Q: A phenylalanine sits on one helix of the target, with leucine and isoleucine side chains nearby and acidic residues around them. The protein is a RelE/ParE family toxin from a bacterial type II toxin-antitoxin system, and its partner here is a 65-residue helical minibinder.

The target sequence is: MNLRILVSAIEDLDLGRLFYERQGEGLGAYFLNSLFSEIDSLILYAGIHRKVFGYHRLIARRFPYGVYYRVEDDEVVVVWRVLDLRRSPARIRREVEG

The starting binder is: MEIKEVVKILFKLVKEVMKTASRKERRKKVLEAADEYLSQFPFISGRQKAKIMLQVLPFLAKASR

A model of the two together, with the target as the first chain:
């Protein structure tokens, strides 16, 4: 199983990094390491997470973030968005559905 | 070719795109060019590519003002 992270998800991750780094030195790096660990787990667990808005959603364990992904051709995990779950469901739906 | 060399060439590419792109489109064009460039190297994992792309974003923010 191969992993592809879309530019949109990279931008989402950078926004999260910046948000947490402003709260404390090094928290941005901790956020990224935690989120990448969750994303890496998709190499093994892709497809088991519930779908919302047409995407599988992995709920991160240490940060209130959702990783929205699809499995393409049963071979590639494509991460579309990485969004703060504290946002309203309507806002999240708009951002995921684009 | 090694990841070190790939990253070196990437930042040269980023600088060139920044010269030719309008301020309004610069960020988008750089990210698209970087994504396309890195995708041609199968030895670079999706995780490594994402990490490299995350290094480009602070550079763009600083240079795009």

How do they meet?

A: The binder's third helix lies against the target's Ile5, Ile10, Asp14, Leu32, Phe36 and Asp40, while its second helix meets Val7 and Glu11. All structures and changes in binding here are computed, not measured. Each step alters the working design, meaning the best binder so far.

Q: I would like to know whether the aspartate 35 to tryptophan variant is expected to keep, gain or lose binding.

A: It is likely to lose a great deal. The binder's Asp35, on the second helix, rests against the target's Val7. With tryptophan there, no reliable bound arrangement emerges, perhaps because the bulky ring has too little room. Aspartate stays.

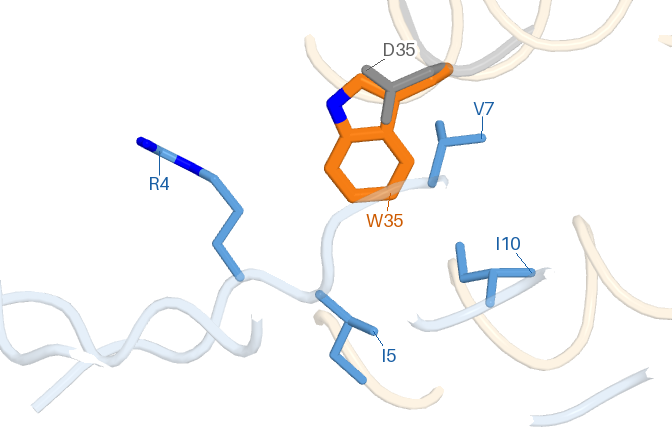
Aspartate 35 to tryptophan, overlaid on the earlier pose near the target's Arg4, Ile5, Val7 and Ile10, with the old side chain gray, the new one orange and target residues blue. The close-ups each come from a single predicted structure, whose polar contacts are dashed; the text counts only contacts that most of the models share.

Q: Hypothetically, would arginine 27 to lysine together with leucine 57 to lysine make the binder worse or better?

A: Far worse, by prediction. The binder's Arg27 forms a salt bridge with the target's Glu11, and its Leu57 lies against the target's Asp14. Lysines might seem to suit those acids, yet the variant has no dependable placement. Neither substitution can be blamed alone, and both are dropped.

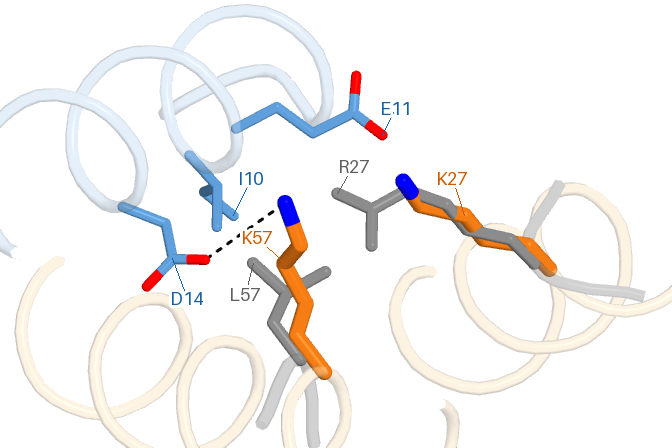
Arginine 27 to lysine and leucine 57 to lysine, with the target's Ile10, Glu11 and Asp14.

Q: Does leucine 54 to glutamine compromise binding relative to the working design?

A: Yes, severely in the model. Leu54, on the binder's third helix, nestles among the target's Ile10, Asp14, Leu32 and Phe36. Glutamine leaves the complex uncertain, probably because a polar amide is costly to bury in this mostly greasy patch. Leucine remains.

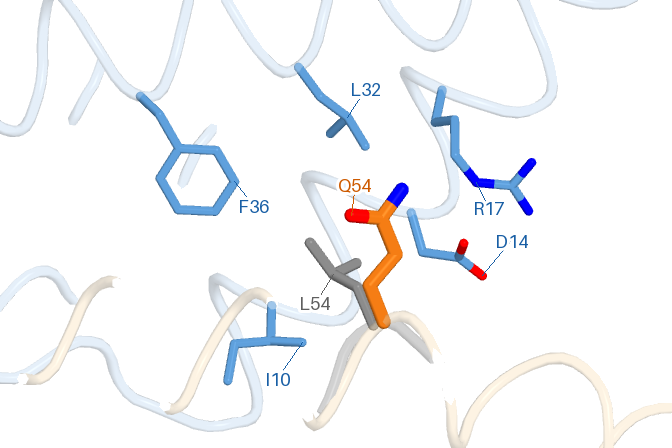
Leucine 54 to glutamine, overlaid on the earlier pose among the target's Ile10, Asp14, Arg17, Leu32 and Phe36.

Q: Would serine 45 to threonine tighten or loosen the grip?

A: Neither, the prediction suggests. This binder loop position makes no lasting contact with the target as either residue, so the added methyl group has little to act on. Serine is retained.

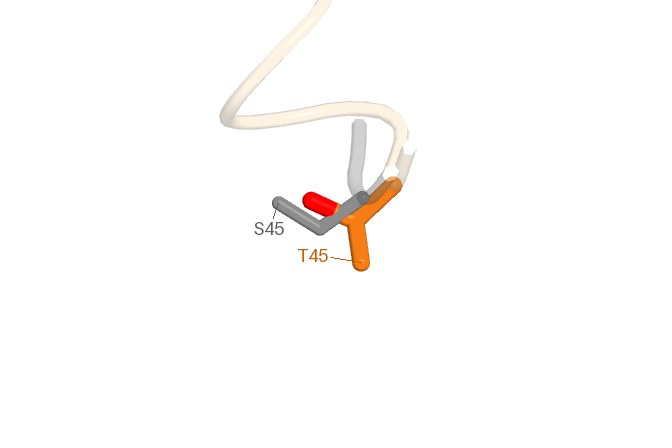
Serine 45 to threonine, with no target residue near enough to draw.

Q: Is the lysine 51 to glutamine variant expected to keep, gain or lose binding?

A: It is likely to gain. Both side chains lean on the target's Phe36 from the third helix, and the binder's Leu54 now also reaches the target's Leu13. A neutral amide may sit more comfortably than a charge at the edge of this hydrophobic patch. Gln51 joins the working design.

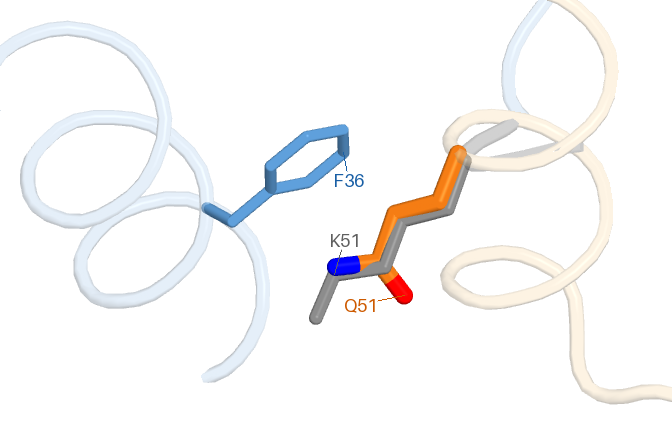
Lysine 51 to glutamine beside the target's Phe36.

Q: Would aspartate 35 to asparagine plus leucine 54 to histidine make binding worse or better?

A: Much worse, as modelled. The binder's Asp35 meets the target's Val7, and its Leu54 fills the patch between Ile10, Leu13, Asp14, Leu32 and Phe36. The variant cannot be positioned with any certainty. A polar ring at 54 is a plausible cause, given the glutamine result there, but asparagine may contribute. Neither is kept.

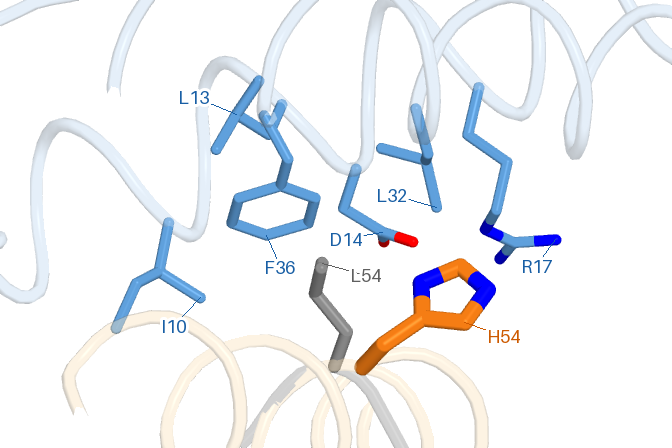
Leucine 54 to histidine, overlaid on the earlier pose among the target's Ile10, Leu13, Asp14, Leu32 and Phe36.

Q: Does leucine 54 to tyrosine compromise binding?

A: Yes, the predicted loss is large. Leucine's fit in that same patch gives way to an unresolved binding mode. Tyrosine offers plenty of nonpolar surface, but it is longer, flat and tipped with a hydroxyl, so the site seems to favor a compact aliphatic shape. The working design stands.

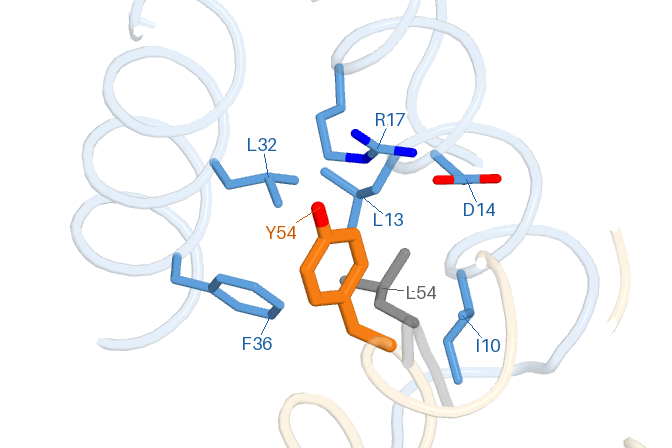
Leucine 54 to tyrosine among the target's Ile10, Leu13, Asp14, Leu32 and Phe36.

Q: Would leucine 57 to isoleucine tighten or loosen the grip?

A: Tighten it, according to the model. Either residue lies against the target's Asp14 from the third helix, so the contacts do not explain the gain. Branching nearer the backbone may simply fit better. Ile57 is carried forward.

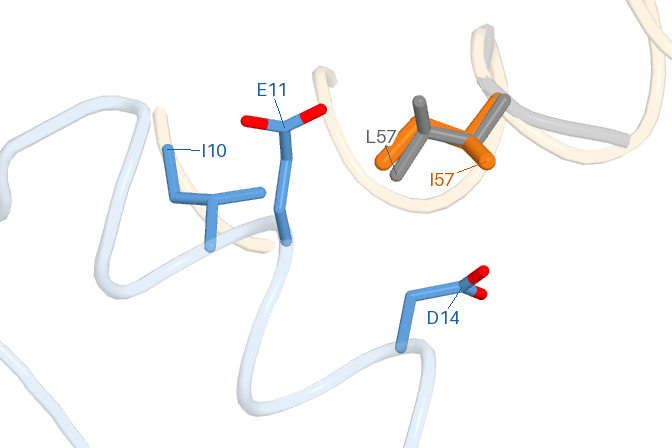
Leucine 57 to isoleucine near the target's Ile10, Glu11 and Asp14.

Q: Should the variant with leucine 13 to isoleucine and isoleucine 57 to leucine keep, gain or lose binding?

A: It is expected to lose binding. The binder's position 13, in the first helix, has no stable target contact either way, and 57 still meets the target's Asp14. Undoing the previous gain could account for the loss, though an effect from 13 cannot be excluded. Both substitutions are discarded.

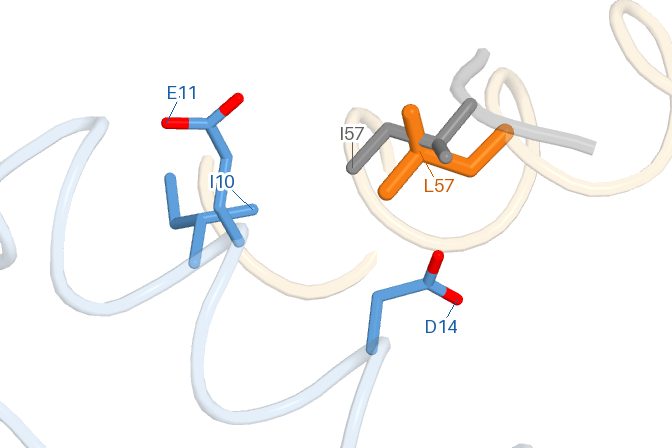
Isoleucine 57 to leucine near the target's Ile10, Glu11 and Asp14.

Q: Hypothetically, would arginine 27 to lysine alone make the binder worse or better?

A: Worse, in the prediction. From the second helix, arginine pairs with the target's Glu11, whereas lysine pairs with Asp14. The charge and a salt bridge both survive, which suggests that arginine's reach, its broad guanidinium group or its particular partner matters. Arg27 stays.

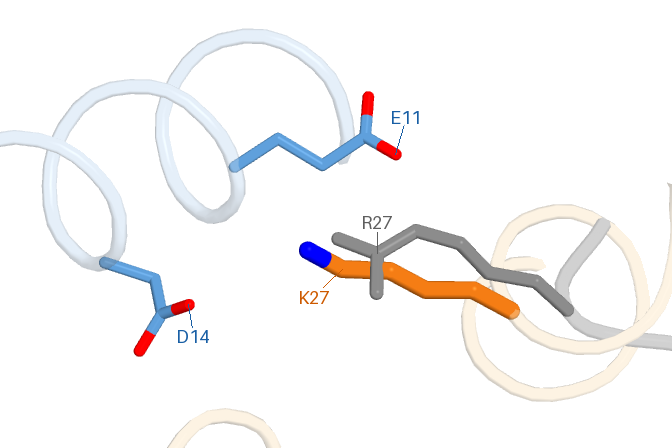
Arginine 27 to lysine with the target's Glu11 and Asp14.

Q: Do arginine 47 to histidine and isoleucine 57 to histidine together compromise binding?

A: Yes, computed binding falls sharply. On the binder's third helix, His47 still touches the target's Phe36 and Asp40, but a hydrogen bond replaces arginine's salt bridge to Asp40. His57 meets the target's Arg17 instead of Asp14, and the binder's Arg27 loses its bridge to Glu11. The lost charge pairs probably matter, although the two substitutions cannot be separated. Both are set aside.

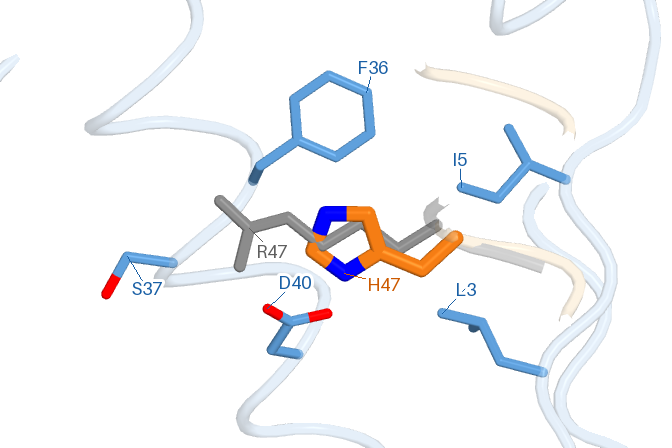
Arginine 47 to histidine near the target's Leu3, Ile5, Phe36, Ser37 and Asp40.

Q: Would glutamate 2 to threonine tighten or loosen the grip?

A: Likely neither, as modelled. The position lies in a loop at the start of the binder, and neither side chain holds on to the target, so removing this charge seems to matter little. Glutamate remains.

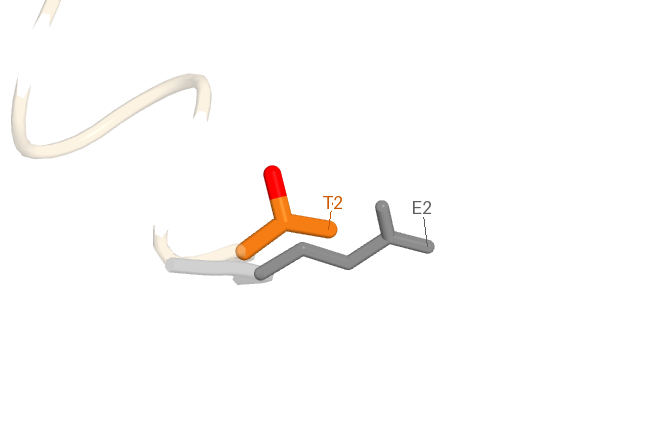
Glutamate 2 to threonine, with no target residue close enough to show.

Q: Is the variant with glutamate 32 to alanine and methionine 53 to isoleucine expected to keep, gain or lose binding?

A: It is likely to gain. The binder's position 32, on the second helix, makes no persistent target contact, while 53, on the third, rests on the target's Ile10 before and after. Isoleucine may present a firmer surface than flexible methionine, and alanine may steady its helix or ease repulsion from an acidic site. The credit cannot be divided, and both enter the working design.

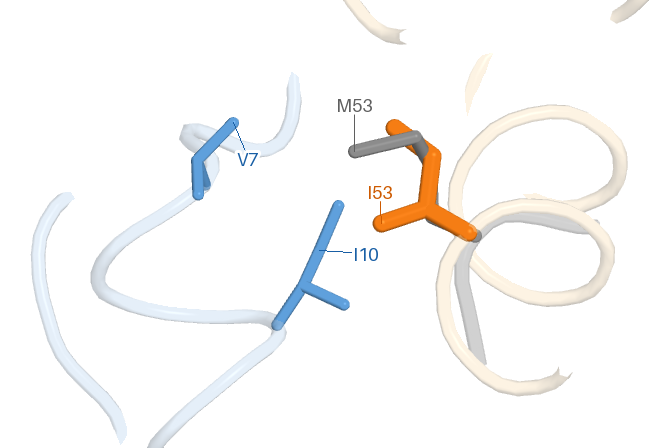
Methionine 53 to isoleucine beside the target's Val7 and Ile10.

Q: Would arginine 47 to tyrosine make binding worse or better?

A: Far worse, the model indicates. Arginine lies along the target's Phe36 and forms a salt bridge with Asp40. Tyrosine touches both but cannot pair charges, and aromatic contact apparently does not compensate. Arg47 is retained.

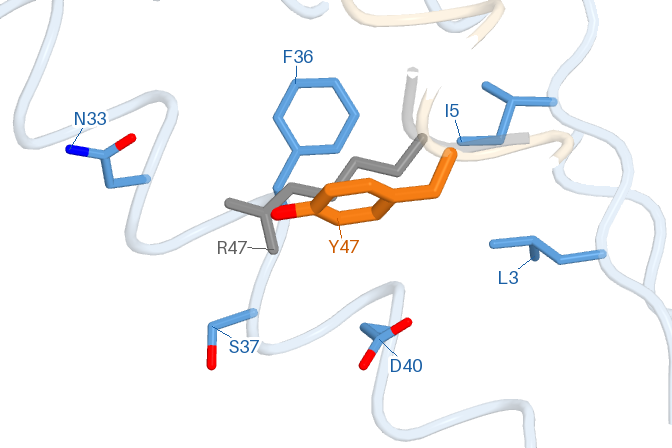
Arginine 47 to tyrosine near the target's Leu3, Ile5, Phe36 and Asp40.

Q: Does alanine 63 to isoleucine compromise binding?

A: No, it is predicted to roughly match the working design. Near the end of the binder's third helix, neither residue engages the target consistently, so the extra hydrophobic bulk presumably goes unused. Alanine stays.

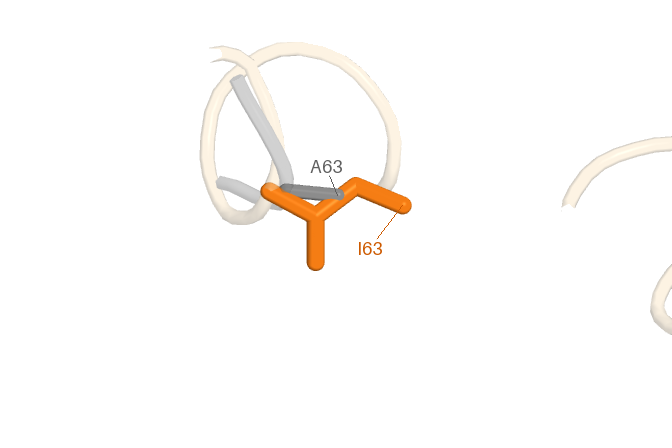
Alanine 63 to isoleucine, with no target residue within drawing range.

Q: Would arginine 47 to aspartate tighten or loosen the grip?

A: Loosen it, by prediction. Aspartate still touches the target's Phe36 and Asp40, but puts a negative charge beside Asp40 where arginine supplies a positive one. The loss is smaller than with tyrosine, so charge is probably not the whole story, and a stiff ring may fit poorly too. Arginine stays again.

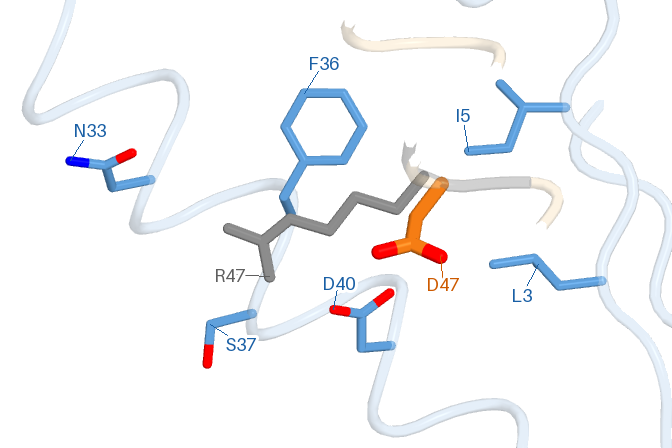
Arginine 47 to aspartate near the target's Leu3, Ile5, Phe36 and Asp40.

Q: Should the alanine 50 to valine variant keep, gain or lose binding?

A: It is expected to lose heavily. Both residues sit against the target's Ile5, Ile10 and Phe36, but with valine the binder's Leu54 loses touch with Phe36. The extra methyl groups seem to prop the third helix away from the surface. Ala50 remains.

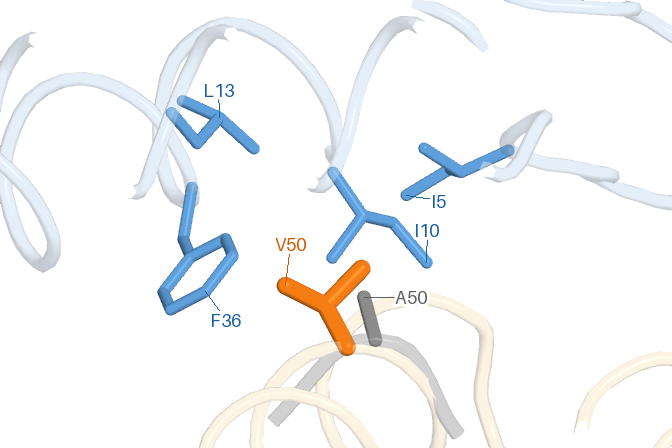
Alanine 50 to valine among the target's Ile5, Ile10, Leu13 and Phe36.

Q: Hypothetically, would isoleucine 53 to tyrosine make the binder worse or better?

A: Much worse, as computed. Tyrosine still meets the target's Ile10, but the binder's second helix fares differently: Leu31 leaves the target's Glu11 and Asp35 leaves Val7, although Arg27 gains packing against Glu11. The larger ring may be nudging that helix out of place. Isoleucine is kept.

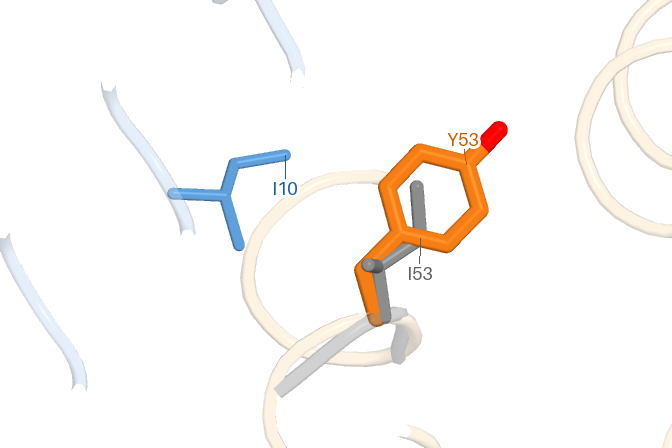
Isoleucine 53 to tyrosine beside the target's Ile10.

Q: Does proline 58 to alanine compromise binding?

A: No, it is a predicted improvement. Neither residue has a regular target contact, so the interface offers no direct explanation. Proline lacks the backbone hydrogen that helices use for bonding, and alanine may therefore steady the third helix, which carries the binder's Leu54 and Ile57. Ala58 is adopted.

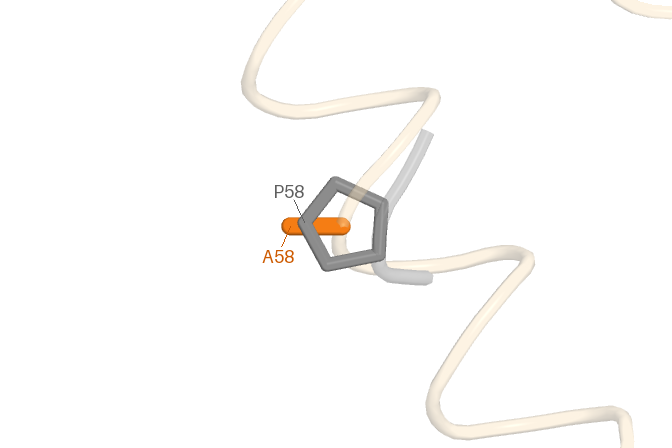
Proline 58 to alanine, with no target residue near enough to appear.

Q: Which design is best overall?

A: The one carrying Ala32, Gln51, Ile53, Ile57 and Ala58. It is predicted to bind far better than the starting design, with a confidently modelled interface in which the binder's Ile57 now lies against the target's Glu11.

Its sequence is: MEIKEVVKILFKLVKEVMKTASRKERRKKVLAAADEYLSQFPFISGRQKAQIILQVIAFLAKASR

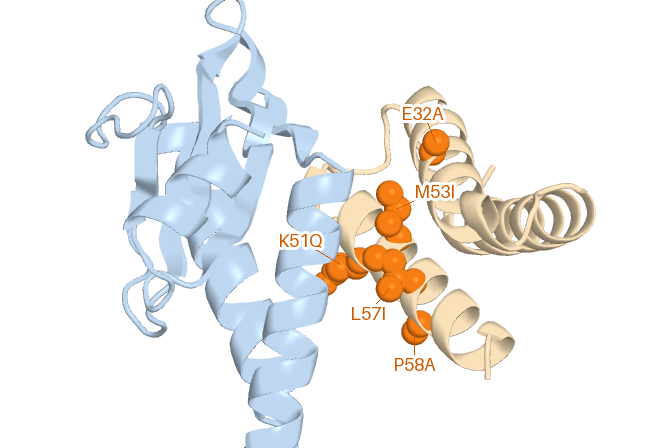
The whole final complex, with the target pale blue, the binder pale orange and side chains that differ from the start as orange spheres.

Q: What does this target want from a binder?

A: The predictions favor a closely fitted helix across the target's Ile10, Leu32 and Phe36. On the binder, that means leucine at 54, small alanine at 50, isoleucine at 57 and neutral glutamine at 51 beside Phe36. Isoleucine at 53 suits the target's Ile10, though its gain comes only in company with Ala32.

Around this core, they favor binder arginines at 27 and 47, paired with the target's Glu11 and Asp40, while the binder's Leu31 and Asp35 rest against Val7. Alanine is preferred to proline at 58, behind the contact face.

They argue against polar or aromatic side chains at binder position 54, extra bulk at 35, 50 or 53, and replacing either arginine, even with lysine at 27.